How does a small protein grip a helical surface where nonpolar side chains lie scattered among charged and polar ones? It has to cover the greasy spots while leaving each polar group either a partner or access to water. Here the surface belongs to a DUF403 domain-containing protein from Bradyrhizobium, and the binder is a 76-residue minibinder.

Target sequence: MHRYVARANVDHYLEILKDTNLTTQRRSTTIALLIAELDKLGEDGEHLEFAETKVAGSRQLVAQAASRRDSLALGTSEREDAERRLIHLENVHTVLDDFCHRLRHRIGSRPA

Starting binder: LVEAIAPLLASIAQEYIYNSDDDDDDEAERALQLIDETAERGVKKVGKRGARRIRRVARLMKRMVRRARRRRRRRR

Predicted complex (target, then binder):
């Protein structure tokens, strides 16, 4: 297995998913590809630090998107766009958080 | 076959999340049910490893649908 290739693919799909102009079909396909790549990484416990870095980054992006949404006036198209971006980022965070959580439990980084 | 089912599960979730303009709980429940039915159809046609992957994708997509439902309720 090419571990660095799987990490690079995860980064690539995460970059694609930052784009709020994706069609629903392309977004759905990319989410499925991201999950498949994370499954490959999850066969090895060595990727926990990588996973934690991605979860932390996604959490920060979600917080920034929420702050931006809150700074925009109700009823504007800018606020609606910010809300949609927040939703996109929350979906990505859900996938990454689940992966990191499962990897932690698999590795047993805490007593059972 | 797993490569075909996972995008379908994601598509069901994304259609509800981004394209549904209905805040009715029935729409969310239909999406959750369709995800389960699609996953079960797929697991019958794959081995143990494929079934595990399909069920994982289904669980993640249902989590996204449930979050979107909660967000809609909070926004009124």
């Amino acid at each position: 297995m090419h571990r660095y290739v799987a990490r690079a693919n995860v980064d690539h799909y995460l970059e694609i998913l930052k784009d709020t102009n994706l069609t629903t079909q392309r977004r759905s396909t990319t989410i499925a590809l991201l999950i498949a790549e994370l499954d490959k990484l999850g066969e090895d416990g060595e990727h926990l630090e990588f996973a934690e870095t991605k979860v932390a980054g996604s959490r920060q992006l979600v917080a920034q998107a929420a702050s931006r949404r809150d700074s925009l006036a109700l009823g504007t198209s800018e606020r609606e766009d910010a809300e949609r971006r927040l939703i996109h980022l929350e979906n990505v965070h859900t996938v990454l958080d689940d992966f990191c959580h499962r990897l932690r439990h698999r590795i047993g980084s805490r007593p059972a | 076959l797993v490569e075909a089912i996972a995008p379908l599960l994601a598509s069901i979730a994304q259609e509800y999340i981004y394209n549904s303009d209905d805040d009715d709980d029935d729409e969310a429940e239909r999406a959750l049910q369709l995800i389960d039915e699609t996953a079960e159809r797929g697991v019958k046609k794959v081995g143990k490893r494929g079934a595990r992957r399909i069920r994982r994708v289904a669980r993640l997509m249902k989590r996204m649908v449930r979050r979107a439902r909660r967000r809609r309720r909070r926004r009124r």

Every structure, and every rise or fall in binding, is a computed prediction that no measurement has confirmed. Each mutant is made from, and compared with, the working design, meaning the best binder so far.

What happens when the binder takes Y18->G and R56->K together? The pair is expected to reduce affinity sharply. In helix 1, Y18 lay against target R27, I87 and H88 and hydrogen-bonded to H88 and N91; in helix 3, R56 formed a salt bridge with target D39. The mutant cannot be placed reliably. Losing the ring to a helix-weakening glycine is a plausible cause, but the two mutations are not separated.

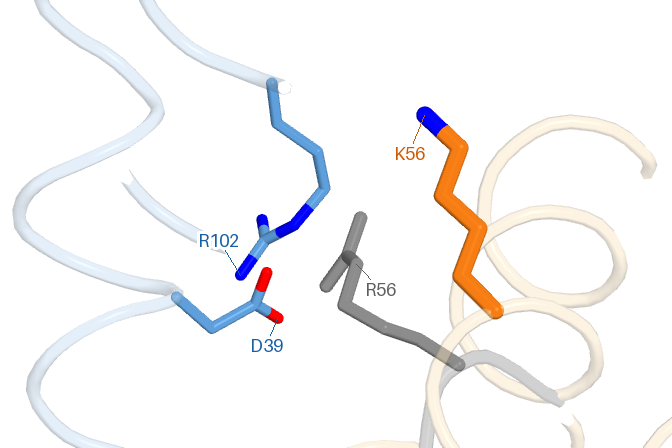
R56->K, with the old side chain gray, the new one orange, and target D39 and R102 blue. Only one of the repeated predictions is pictured each time, with dashes for its possible hydrogen bonds; the text follows the consensus of the predictions, so the two can differ.

What does P7->Q do in helix 1? It is predicted to be tolerated, without gain. Proline touched target A32 and glutamine touches T29 instead, apparently an even trade, so proline stays.

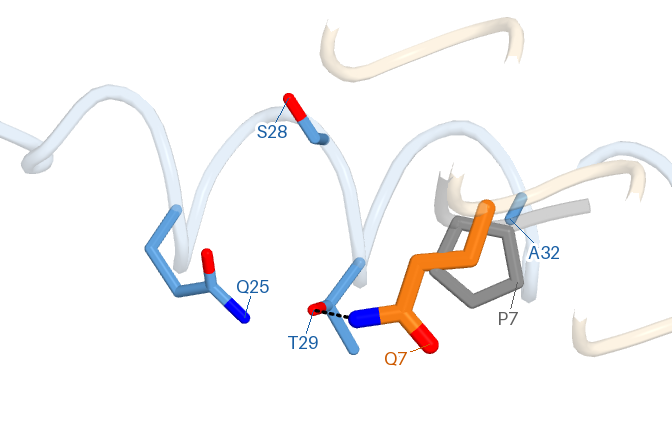
P7->Q beside target Q25, S28, T29 and A32.

How does helix 3 respond to R53->H with M61->A? This mutant scores far below the working design. Histidine touches target A36 and replaces a salt bridge to D39 with a hydrogen bond, while alanine gives up methionine's faint contact with target I31 and I35. Binder Y18 also loses its bond to target H88. Lost charge, lost nonpolar bulk or both could be responsible.

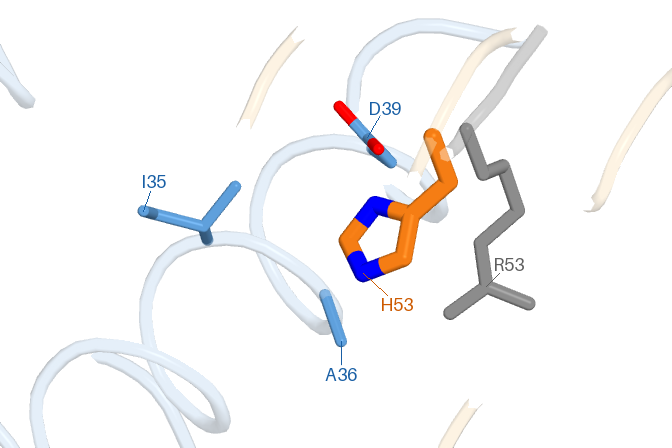
R53->H near target I35, A36 and D39.

What about P7->T? It is expected to hurt. The binder adopts a different pose, with residue 7 leaving target A32 for F50, K54 and L96. These new contacts reflect another way of docking, rather than a better fit at the original site.

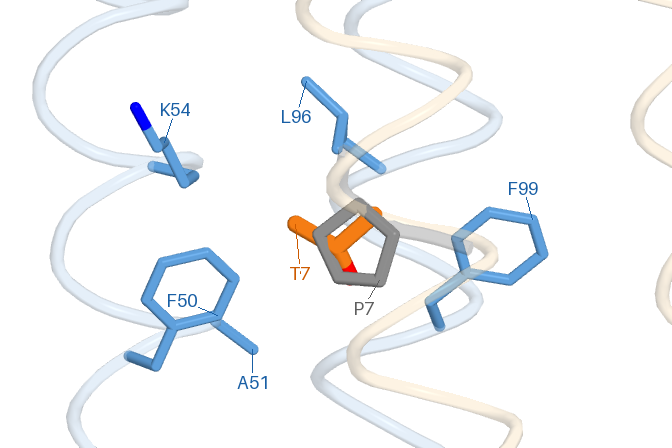
P7->T with target F50, K54 and L96, the old binder overlaid on the new pose.

And an aromatic ring there, P7->F? This mutant is predicted to bind more weakly. Again the pose changes, and the ring meets target A51, K54, L96, F99 and C100 in place of A32. Finding hydrophobic neighbours for one side chain need not improve the whole interface.

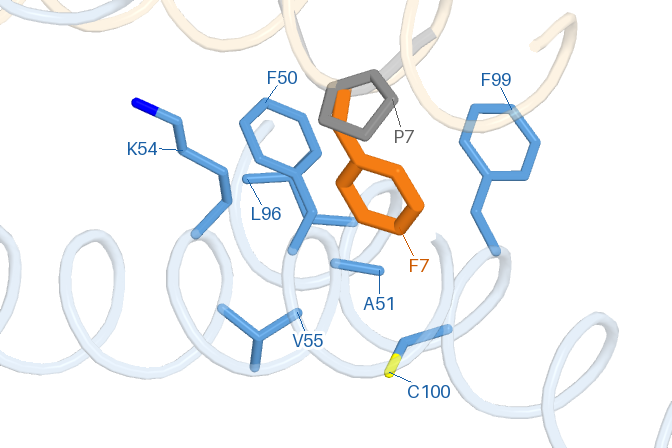
P7->F with target L96, F99 and C100, the old binder overlaid on the new pose.

What follows from L60->N in helix 3? It is predicted to be severely damaging. Leucine rested against target I35 and D98, and with asparagine no dependable pose emerges. The two are similar in size, which suggests that this position needs leucine's nonpolar surface, its stronger preference for a helix, or both.

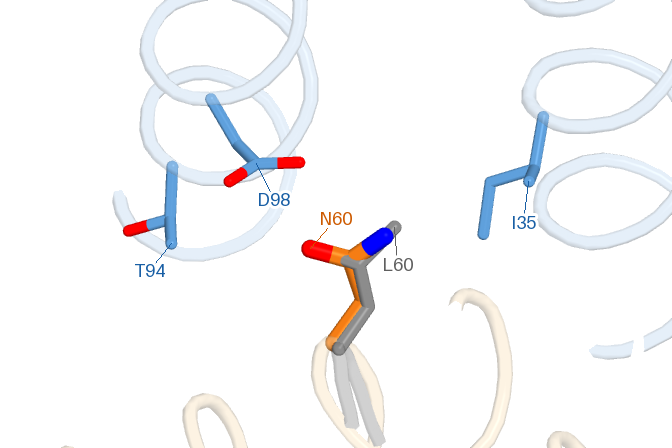
L60->N near target I35, T94 and D98.

How do A10->Q and R71->Y fare together? They are expected to leave affinity about the same, and neither is kept. Residue 10 shifts its contact from target S28 to I31. Tyrosine gives up arginine's salt bridges to target E83 and E90, but lies along E83, L86, I87 and E90, hydrogen-bonds to E90 and removes a positive charge near target R69. Gains and losses may cancel.

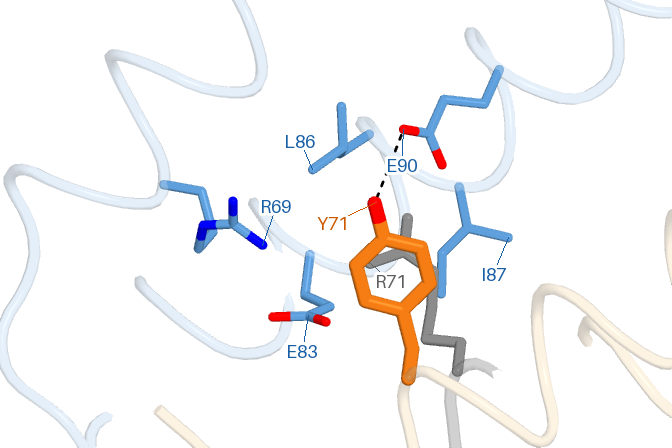
R71->Y among target R69, E83, L86, I87 and E90.

What comes of S11->N with Q14->Y in helix 1? The pair is expected to enhance affinity, and this mutant becomes the working design. N11, like serine before it, only grazes the target. Y14 keeps glutamine's contacts with target R27, S28 and I31, though not its hydrogen bond to R27. A broad ring may cover this patch better, but neither mutation is tested alone.

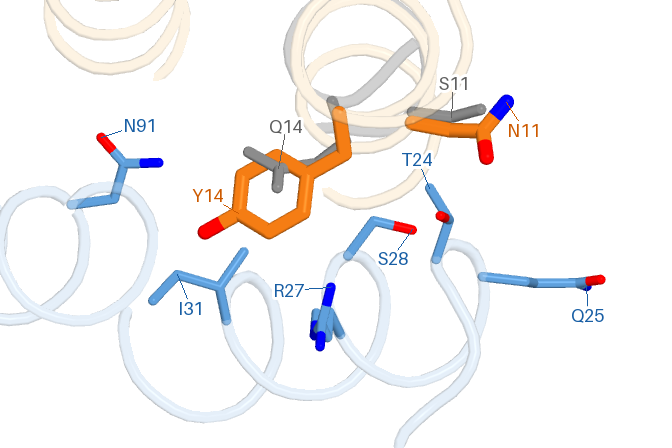
Q14->Y and S11->N beside target Q25, R27, S28 and I31.

Does R71->L change the picture? It scores about level with the working design, so arginine stays. Leucine keeps the contact with target I87 and loses the salt bridge to E90, while binder Y14 gains a hydrogen bond to target H88 and binder Y18 loses one. The charge at position 71 appears dispensable.

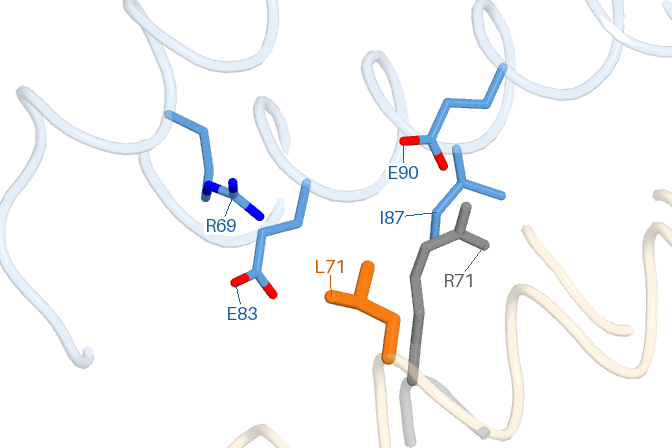
R71->L near target R69, E83, I87 and E90.

What does a larger side chain, A10->I, bring? It is predicted to be tolerated but no better, and is not kept. Alanine touched only target S28, whereas isoleucine also reaches I31 and A32. Binder P7 loses its own contact with target A32, however, so the packing may simply be redistributed.

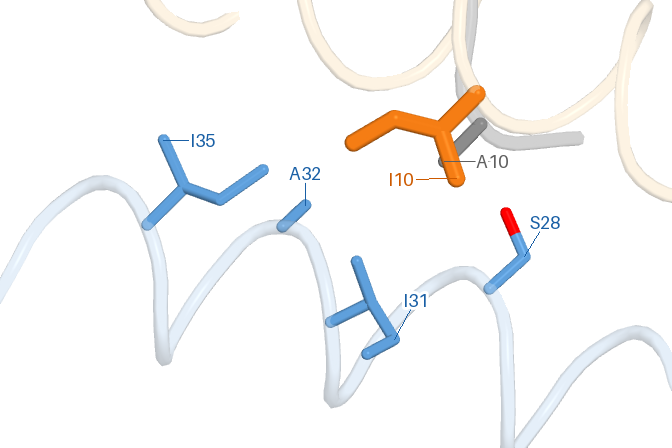
A10->I beside target S28, I31, A32 and I35.

How does P7->F behave now that the binder carries N11 and Y14? It is predicted to bind far more weakly. Where proline sat against target A32, phenylalanine leaves the binder with no trustworthy placement. The ring is thus disfavored in both backgrounds.

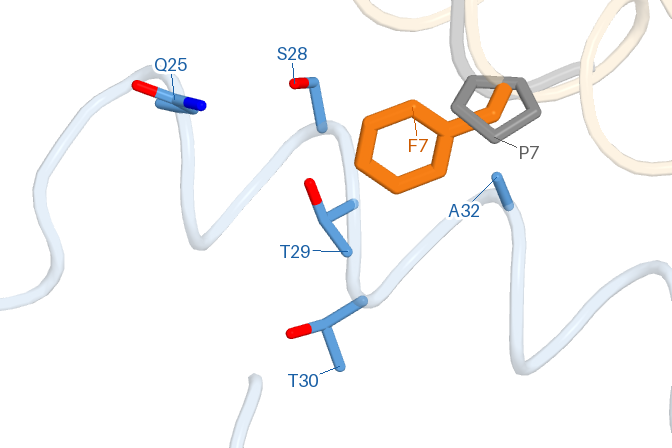
P7->F near target S28, T29 and A32, the mutant overlaid on the earlier design's pose.

What of E15->N with R49->K? Predicted affinity hardly moves, and the working design stands. Residue 15 only brushes target T24 either way, while lysine fails to keep arginine's salt bridge to target E43. That bridge may be worth little, as is common for ion pairs exposed to water.

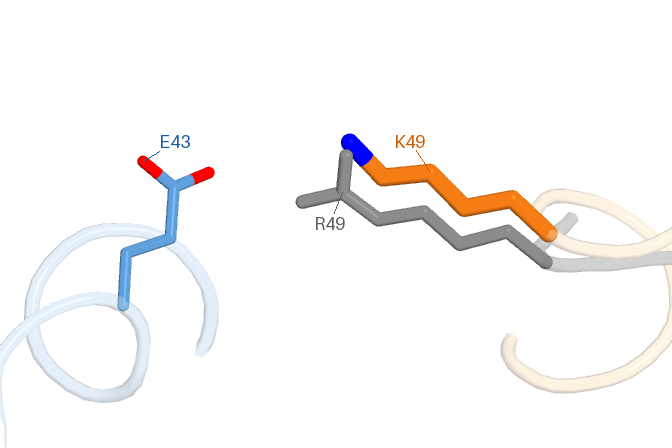
R49->K with target E43.

Where do A10->S and E15->D lead? This mutant scores below the working design. Serine turns alanine's contact with target S28 into hydrogen bonds, aspartate loses the light touch on target T24, and binder Y18 loses its bond to target H88. Both new residues favor helices less than those they replace, which might outweigh the added bonds.

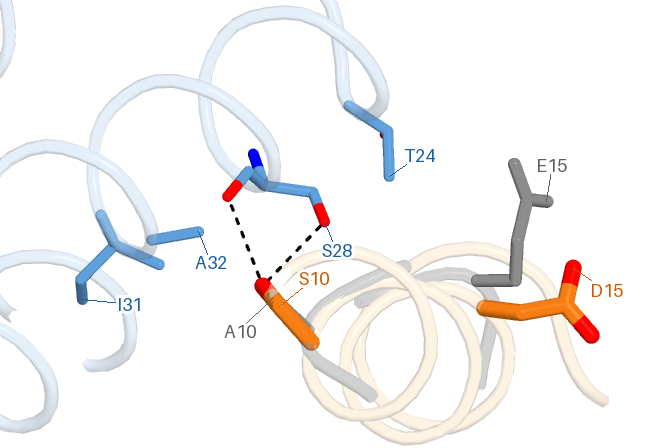
A10->S and E15->D near target T24, S28, I31 and A32.

What if two tyrosines enter, P7->Y and R63->Y? They are expected to hurt badly. P7 touched target A32 and R63 touched target T94, but the mutant has no convincing pose to inspect. The phenylalanine results cast suspicion on position 7, without clearing position 63.

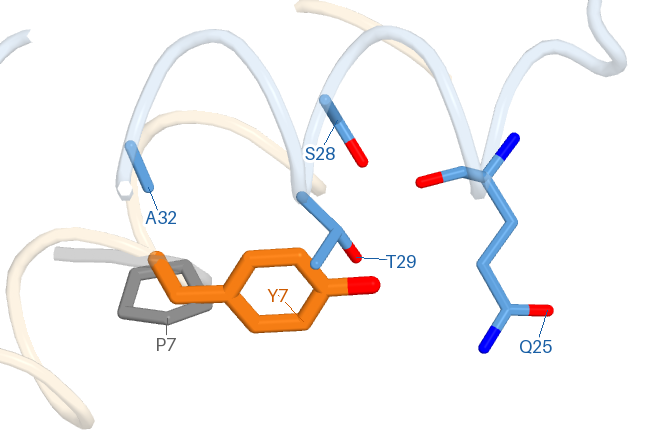
P7->Y near target S28, T29 and A32, the mutant overlaid on the earlier design's pose.

How does Y18->D combine with M64->L? The pair is predicted to be neutral and is not carried forward. Aspartate loses tyrosine's contact with target H88, but hydrogen-bonds to T24 and forms a salt bridge with R27. Leucine keeps methionine's contact with target N91 and adds T94. A ring at position 18 is therefore replaceable, at least alongside binder Y14 and L64.

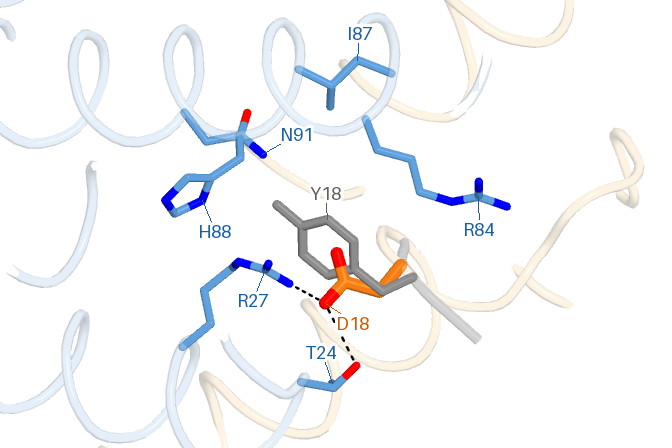
Y18->D among target T24, R27, R84 and H88.

What does M64->V do on its own? It is predicted to be advantageous, and this mutant becomes the working design. Valine touches target N91 just as methionine did. The visible change lies elsewhere: binder Y14 leaves target S28, settles against H88 and hydrogen-bonds to H88 and N91, while binder Y18 loses its bond to H88. The shorter side chain may make room for Y14 to reach N91.

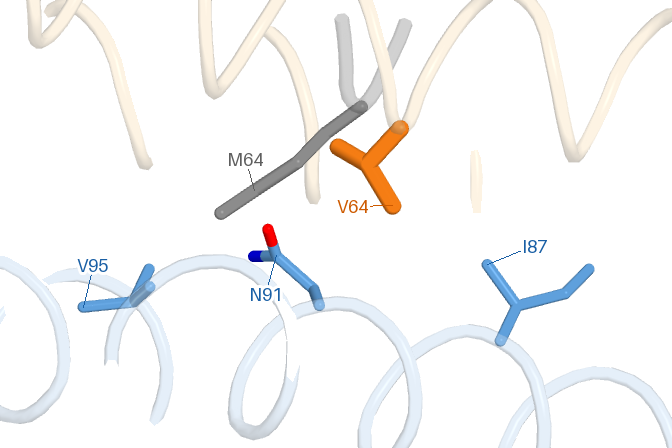
M64->V beside target I87, N91 and V95.

The best design overall carries S11->N, Q14->Y and M64->V. It is predicted to bind far more tightly than the starting binder, through a confidently modelled interface.

Final binder: LVEAIAPLLANIAYEYIYNSDDDDDDEAERALQLIDETAERGVKKVGKRGARRIRRVARLMKRVVRRARRRRRRRR

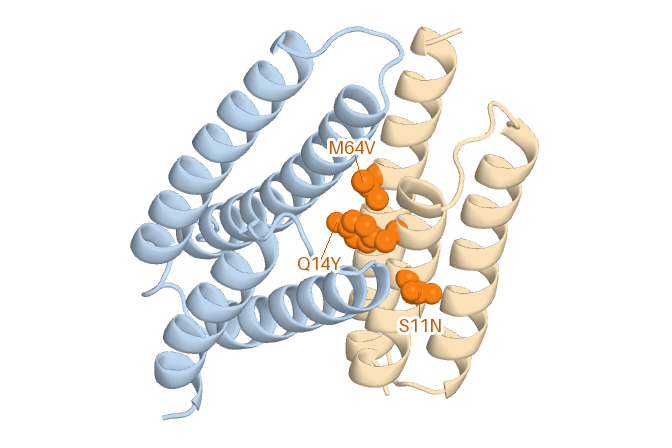
The final complex, with the target pale blue, the binder pale orange and the side chains changed from the start as orange spheres.

So what does this target want from a binder? On helix 1, the predictions favor tyrosine at 14, introduced together with asparagine at 11, covering target R27, I31 and H88 and bonding to H88 and N91. Position 18 seems to need a side chain that can engage target R27. On helix 3, they favor nonpolar leucine at 60 and compact valine at 64. Arginines at 53 and 56, paired with target D39, are sensible to keep, although each is changed only alongside another mutation.

Binder positions 49 and 71 are more forgiving, and position 10 accepts alanine, isoleucine or, in one pairing, glutamine. The predictions argue against threonine or an aromatic ring at 7, asparagine at 60, and the combinations that put glycine at 18, histidine at 53 with alanine at 61, or serine at 10 with aspartate at 15. Extra contacts or hydrogen bonds alone do not ensure tighter predicted binding.